The target is a phosphoesterase from an unclassified member of the Halobacteriales, and the sequence may cover just one domain of the protein. The site combines strands, loops and helix surfaces, with many acidic side chains beside a few hydrophobic ones. All structures and binding effects here are computational predictions, with no experimental measurements behind them.

Target sequence: MVRIAVFGDTHVPSRADTIPEWVREEVSRADHAIHTGDFDSPEAFEAVQDFAEGDLTAVRGNMDPDLGLPDVEVLDIEGTKLVLTHGTGDLASYERRVTDIAREEGGEEATAIAGHTHQATDTTVEGTRLLNPGSATGADPAPTATMFVLAIEDGTIEVSRHEE

Starting nanobody (VHH): QVQLVESGGGLAQAGGSLRLSCAASGRTDSNWTMAWFRQPPGKEREFVAAGRWNGGNTYYADSVKGRFTISRDNAKNTVYLQMNSLKPEDTAVYYCAARRIPGSKREERIEYWGQGTQVTVSS

Here is the predicted structure of the unmutated complex.
Amino acid sequence: MVRIAVFGDTHVPSRADTIPEWVREEVSRADHAIHTGDFDSPEAFEAVQDFAEGDLTAVRGNMDPDLGLPDVEVLDIEGTKLVLTHGTGDLASYERRVTDIAREEGGEEATAIAGHTHQATDTTVEGTRLLNPGSATGADPAPTATMFVLAIEDGTIEVSRHEE
Amino acid sequence: QVQLVESGGGLAQAGGSLRLSCAASGRTDSNWTMAWFRQPPGKEREFVAAGRWNGGNTYYADSVKGRFTISRDNAKNTVYLQMNSLKPEDTAVYYCAARRIPGSKREERIEYWGQGTQVTVSS
Repeated sequence: MVRIAVFGDTHVPSRADTIPEWVREEVSRADHAIHTGDFDSPEAFEAVQDFAEGDLTAVRGNMDPDLGLPDVEVLDIEGTKLVLTHGTGDLASYERRVTDIAREEGGEEATAIAGHTHQATDTTVEGTRLLNPGSATGADPAPTATMFVLAIEDGTIEVSRHEE
Repeated sequence: QVQLVESGGGLAQAGGSLRLSCAASGRTDSNWTMAWFRQPPGKEREFVAAGRWNGGNTYYADSVKGRFTISRDNAKNTVYLQMNSLKPEDTAVYYCAARRIPGSKREERIEYWGQGTQVTVSS
């Protein structure tokens, strides 16, 4: 079983002073961390790399400066395909755009992991699962600070939602 | 199955430079994490640097930031550690390491280890 901490839309320092200690603790206990984008600063990106102890995959968000991050990343966790993208763009097409990218990049069995909306979401769009951890700092318009922890085993992804 | 072979170790003067190489054989892809660990004399093995095979995120131990750089040559299936501004405390056996799950500075999560190459830095 592989445990993955999934968080994002942290917006430090523009919308939050720091990443909550409970988020850092969940990242520390995980086998790997995914940040869905919108760090907002190079200092925030470095801080996340530090407390994730280098076990971090991240994608570029719309508020990020040039951090050398890709727009799309694909992870293969024991045969389970995860396709990461922030989901930048118009909200009306968000779910279609993100799940289309996931199917194109990772195939019909891929799971999409995205951010941007600040709304914690676990849904299925035309047969493709879409996970959005919300904002780990509760950055507006998020109602609370949230993150996901994935437990991946034998092609099954179990999602645990954690919140403040 | 992956095999890792380090080379490029040796003797250096303080302030000098060395470049370590790690040749990987077997199946690797963009999701693999390549890392360098080191074991100083009489101490436990410690993390040095990590990066994605495809050149994604990189991460360095505080003690080597700004002095060491991890890089790769995908055509040769080779990962490098460029070590600049060497100090006597950089003396260690350096190990190349690999894991299929991205990003690993945690030794217990490493799937493949090289045999190690000695680096000695004299004052």

Residues are numbered sequentially along each chain, not by an antibody scheme. Every edit is in the nanobody, and each design is compared with the template, meaning the best design so far.

## Design 1: positions 103 and 105

The CDR3 edits are glycine 103 to asparagine and lysine 105 to alanine. Gly103 grazes target His32, Gly54 and Asp55, while Lys105 rests against target Glu53. The pair is superior by the score and becomes the template.

Asn103 still makes only light contact, but Ala105 forms a backbone-to-backbone hydrogen bond with target Glu53, and binder Arg106 now packs there too. The shorter side chain may let the loop settle closer, though neither edit is tested alone.

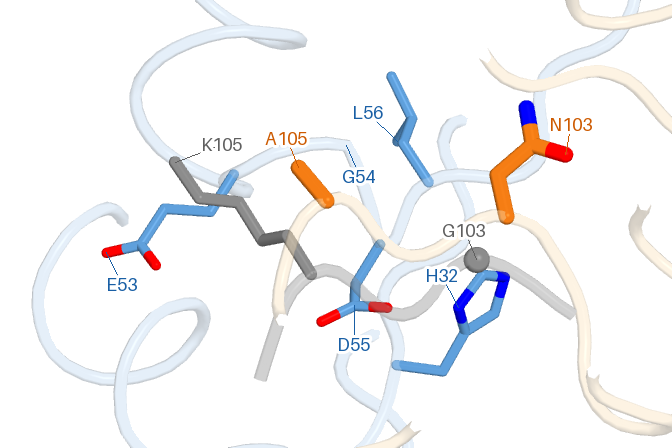
Glycine 103 to asparagine and lysine 105 to alanine, with old side chains gray, new ones orange, and target His32, Glu53, Gly54, Asp55 and Leu56 blue. Here and below, any dashes link polar atoms that lie close in one sampled model; the text follows the consensus of the predictions, so the two can differ.

## Design 2: position 106

Arginine 106 to histidine replaces a CDR3 residue that makes salt bridges with target Glu53 and Asp55. The calculation rates the two about equally, so the template stays.

His106 has no lasting contact with the target. Losing two salt bridges might be expected to hurt, and the contacts do not explain why it doesn't.

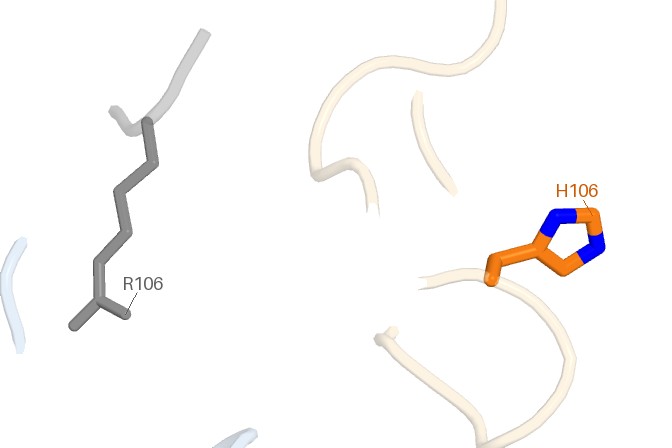
Arginine 106 to histidine, with no target residue near enough to draw.

## Design 3: positions 55 and 102

This design combines glycine 55 to asparagine in CDR2 with proline 102 to aspartate in CDR3. Gly55 has no steady contact, and Pro102 lies against target His32 and Leu75. By the model it is more likely to bind, and both edits are kept.

Asn55 reaches target Pro70, and binder Trp53 gains contacts with target Thr57 and Glu73. Asp102 touches target Val2 but sits near the like charge of Glu78. The broader CDR2 contact may outweigh that repulsion.

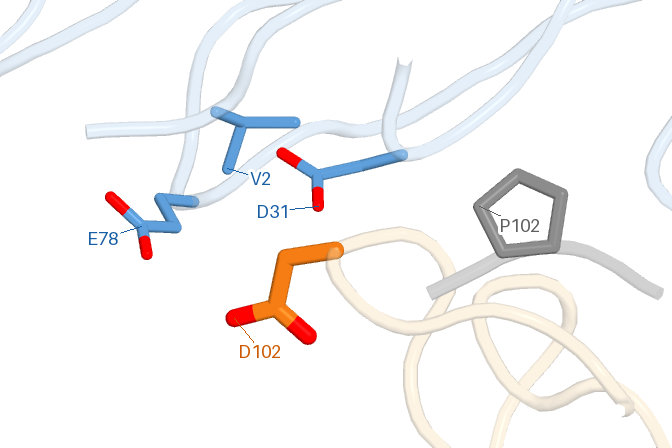
Proline 102 to aspartate, with target Val2, Asp31 and Glu78.

## Design 4: positions 56 and 58

In CDR2, the edits are glycine 56 to leucine and threonine 58 to arginine. Their backbones hydrogen-bond to target Gly68 and Gln49, respectively. The calculation strongly disfavors the result, and it is dropped.

The model cannot place this binder reliably. Backbone bonds require a close approach, which either larger side chain could obstruct.

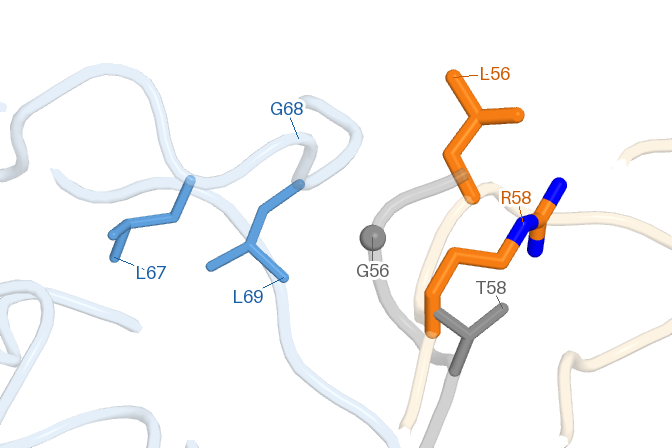
Glycine 56 to leucine and threonine 58 to arginine, with target Leu67, Gly68 and Leu69.

## Design 5: positions 101 and 105

Next come isoleucine 101 to leucine and alanine 105 to arginine. Ile101 packs against target His32, Leu75 and Ile77, while Ala105 now contacts target Asp55, including through a backbone hydrogen bond. This version is far inferior by the score, leaving the template unchanged.

No dependable binding geometry emerges. Leucine's different branching may fit the hydrophobic patch poorly, or arginine may crowd the loop.

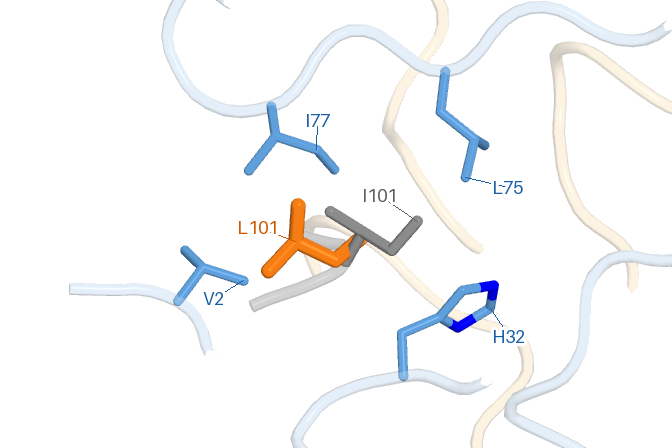
Isoleucine 101 to leucine, with target Val2, His32, Leu75 and Ile77.

## Design 6: positions 59 and 99

Tyrosine 59 to leucine in CDR2 is paired with arginine 99 to serine in CDR3. Tyr59 lies across target Gln49, Asp50, Glu53 and Gly54 and hydrogen-bonds to Asp50. Arg99 forms a salt bridge with target Asp55. The model finds binding much less likely, so neither edit is kept.

The complex has no trustworthy pose. A ring, its hydroxyl and a positive charge all go at once, so the cause is ambiguous.

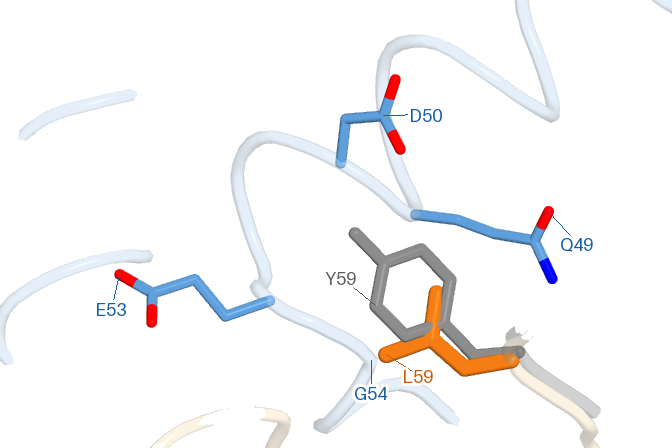
Tyrosine 59 to leucine, with target Gln49, Asp50, Glu53 and Gly54.

## Design 7: positions 102 and 103

Here the edits are aspartate 102 to leucine and asparagine 103 to serine. Asp102 touches target Val2 near Glu78, and Asn103 just brushes target Asp31. By the score the design is about level with the template, which stands.

Leu102 packs against target His32, Ser103 skims target Gly54 and Asp55, and binder Ala105 loses its backbone bond. Both positions seem tolerant, although opposing effects could be cancelling.

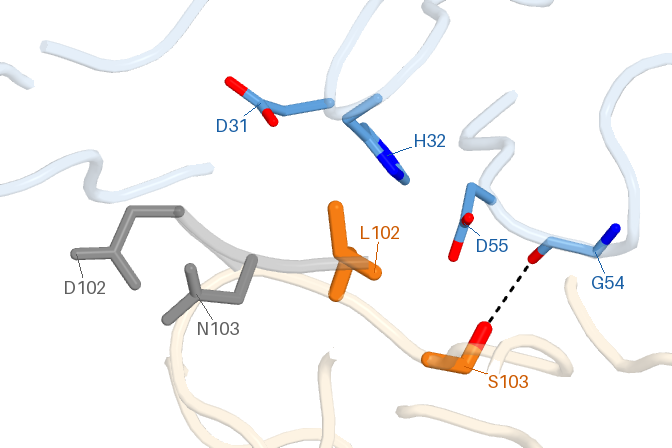
Aspartate 102 to leucine and asparagine 103 to serine, with target Asp31, His32, Gly54 and Asp55.

## Design 8: position 101

Isoleucine 101 to serine changes only the residue lying against target His32, Leu75 and Ile77. It is heavily disfavored by the calculation and is set aside.

The model settles on no convincing arrangement. Small, polar serine presumably cannot cover this patch, which suggests Ile101 is a hydrophobic anchor.

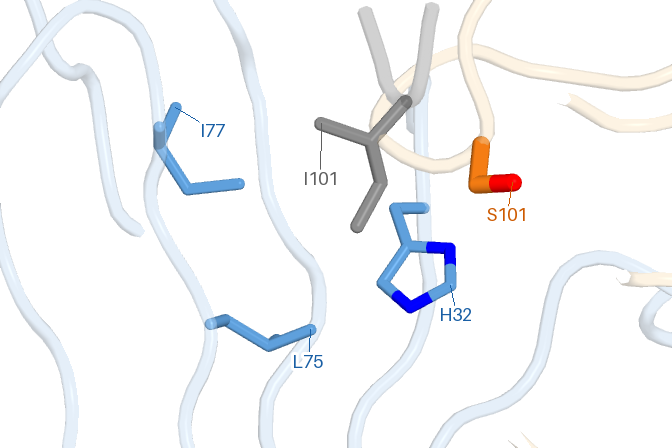
Isoleucine 101 to serine, with target His32, Leu75 and Ile77.

## Design 9: positions 57 and 102

Asparagine 57 to serine in CDR2 accompanies aspartate 102 to proline, the starting residue. Asn57 packs against target Thr57 and hydrogen-bonds to the backbone of target Ala58, while Asp102 contacts target Val2. The combination is far inferior by the score and is not kept.

The binder shifts. Pro102 meets target His32, Ser57 loses steady contact, and binder Trp53 lets go of target Thr57 and Glu73. Since earlier templates tolerate proline, serine's shorter reach is the likelier cause.

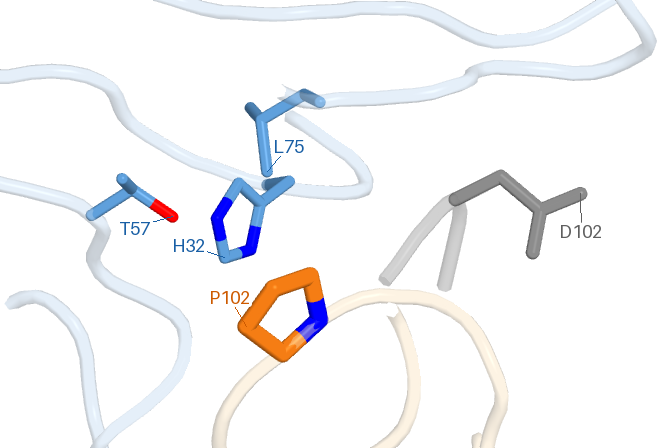
Aspartate 102 to proline, with target His32, Thr57 and Leu75.

## Design 10: position 53

Tryptophan 53 to histidine alters a CDR2 residue that packs against target Thr57, Glu73 and Leu75 and hydrogen-bonds to Glu73. The calculation favors it, making this the new template.

His53 gives up the packing but keeps the hydrogen bond. Binder Arg52 regains a salt bridge with target Glu73, and binder Asn57 packs against target Ala58. The smaller ring probably makes room for its neighbors.

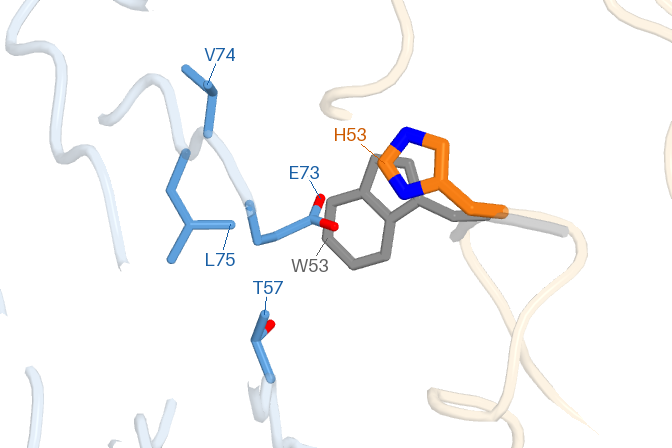
Tryptophan 53 to histidine, with target Thr57, Glu73, Val74 and Leu75.

## Design 11: positions 56 and 57

This design has glycine 56 to aspartate and asparagine 57 to serine. Gly56 bonds backbone to backbone with target Gly68, and Asn57 contacts target Thr57 and Ala58. It is much less likely to bind, by the model, and the template holds.

Its placement is too uncertain to read contacts from. Each position has now featured in two large losses, always with a second edit, which suggests that this turn needs its shape without showing which residue matters more.

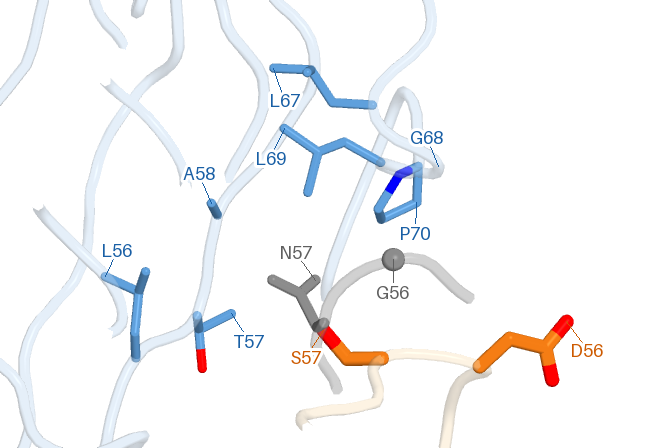
Glycine 56 to aspartate and asparagine 57 to serine, with target Leu56 to Ala58 and Leu67 to Pro70.

## Design 12: positions 33 and 100

The edits are threonine 33 to glycine in CDR1 and arginine 100 to glycine in CDR3. Thr33 has no steady target contact, and Arg100 only grazes target Glu78. Superior by the score, this design takes over as the template.

Neither glycine holds a contact, but binder Arg99 and Arg106 gain hydrogen bonds to the backbones of target Asp31 and Ser28, and binder Asp102 bonds to target Thr57. Extra room or flexibility may help CDR3 seat itself.

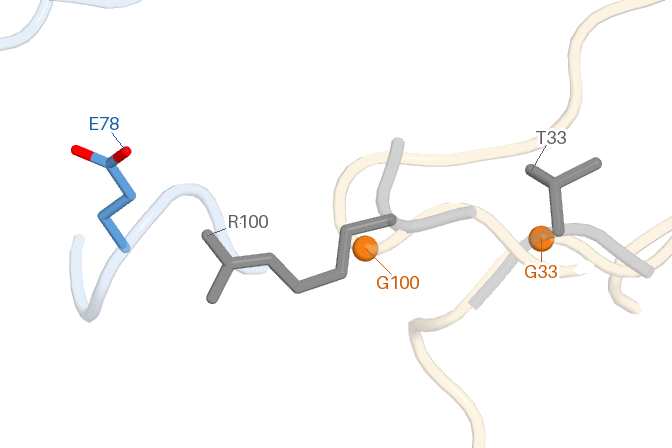
Threonine 33 to glycine and arginine 100 to glycine, with target Glu78.

## Design 13: positions 28 and 32

Threonine 28 to isoleucine and tryptophan 32 to aspartate change two CDR1 residues without steady target contacts. The pair is disfavored by the calculation and is discarded.

The replacements make no lasting contacts either. Binder Arg52 and Arg99 gain some, while binder Asn31 and Arg109 lose packing against target Asp76 and Asp55. Altered loop support or the added negative charge could be responsible.

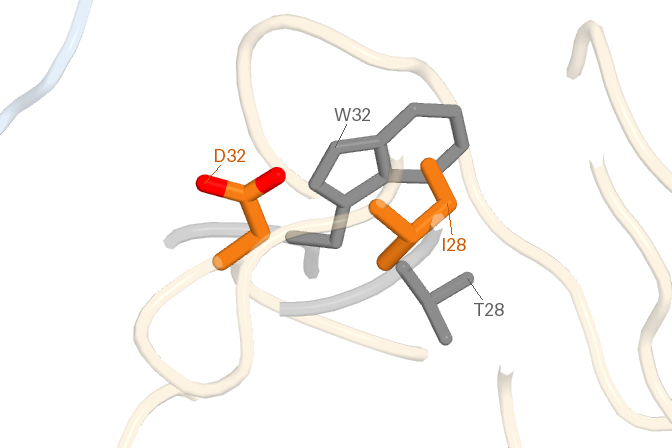
Threonine 28 to isoleucine and tryptophan 32 to aspartate, with no target residue near enough to draw.

## Design 14: position 107

Glutamate 107 to isoleucine changes a CDR3 residue with no persistent target contact. By the model, binding becomes far less likely, so glutamate stays.

Ile107 also stays clear of the target, and binder Asn57 and Arg109 lose some packing. Those changes hardly explain so large a drop, though Glu107 may help hold the loop's shape.

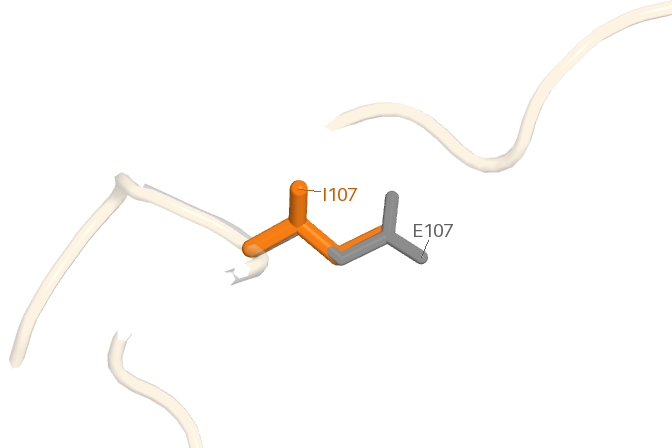
Glutamate 107 to isoleucine, with no target residue near enough to draw.

## Design 15: position 59

Tyrosine 59 to arginine replaces the ring spanning target Gln49, Asp50, Glu53 and Gly54. The result is far inferior by the score and is not carried forward.

Arg59 touches only target Gly54, and binder His53, Asn55 and Thr58 lose contacts too. Even among acidic residues, positive charge apparently cannot replace tyrosine's flat ring and hydroxyl.

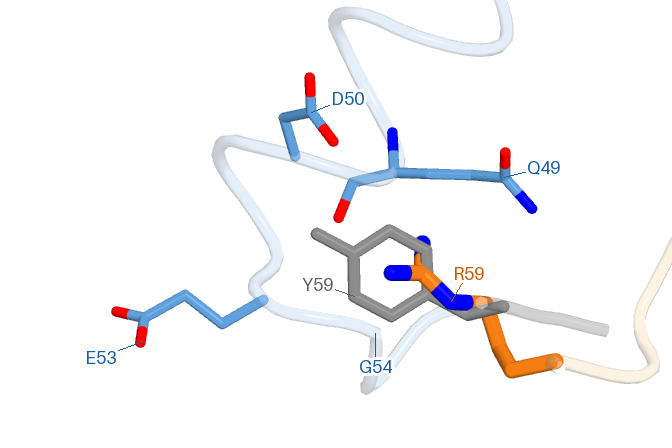
Tyrosine 59 to arginine, with target Gln49, Asp50, Glu53 and Gly54.

## The overall best

Design 12 is the best, far superior to the start by the score and with a confidently predicted interface. It carries the edits from designs 1, 3, 10 and 12.

Final sequence: QVQLVESGGGLAQAGGSLRLSCAASGRTDSNWGMAWFRQPPGKEREFVAAGRHNNGNTYYADSVKGRFTISRDNAKNTVYLQMNSLKPEDTAVYYCAARGIDNSAREERIEYWGQGTQVTVSS

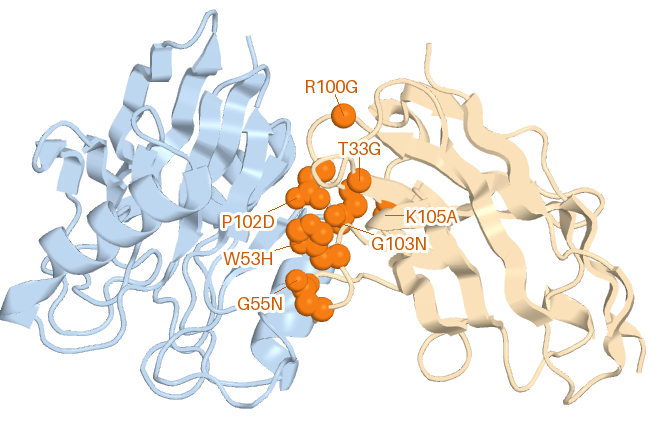
The final complex, with the target pale blue, the binder pale orange, and side chains that differ from the start as orange spheres.

## What this target wants

The predictions favor two anchors on the binder: hydrophobic Ile101 against target Val2 and His32, and aromatic Tyr59 across target Gln49, Asp50, Glu53 and Gly54. In CDR2, they prefer histidine to tryptophan at 53, sharing target Glu73 with Arg52. They also support keeping Gly56, Asn57 and Thr58 for close backbone bonding, although that evidence comes from paired edits.

In CDR3, binder Arg99, Arg106 and Arg109 meet the acidic patch around target Asp55, though histidine does about as well at 106. The favored design has small residues at binder positions 33, 100 and 105, while 102 and 103 appear more permissive.

The calculations argue against a small polar residue at 101, swapping Tyr59 for a charge, and crowding the CDR2 turn. They also warn against treating residues outside the interface, such as binder Glu107, as free to change.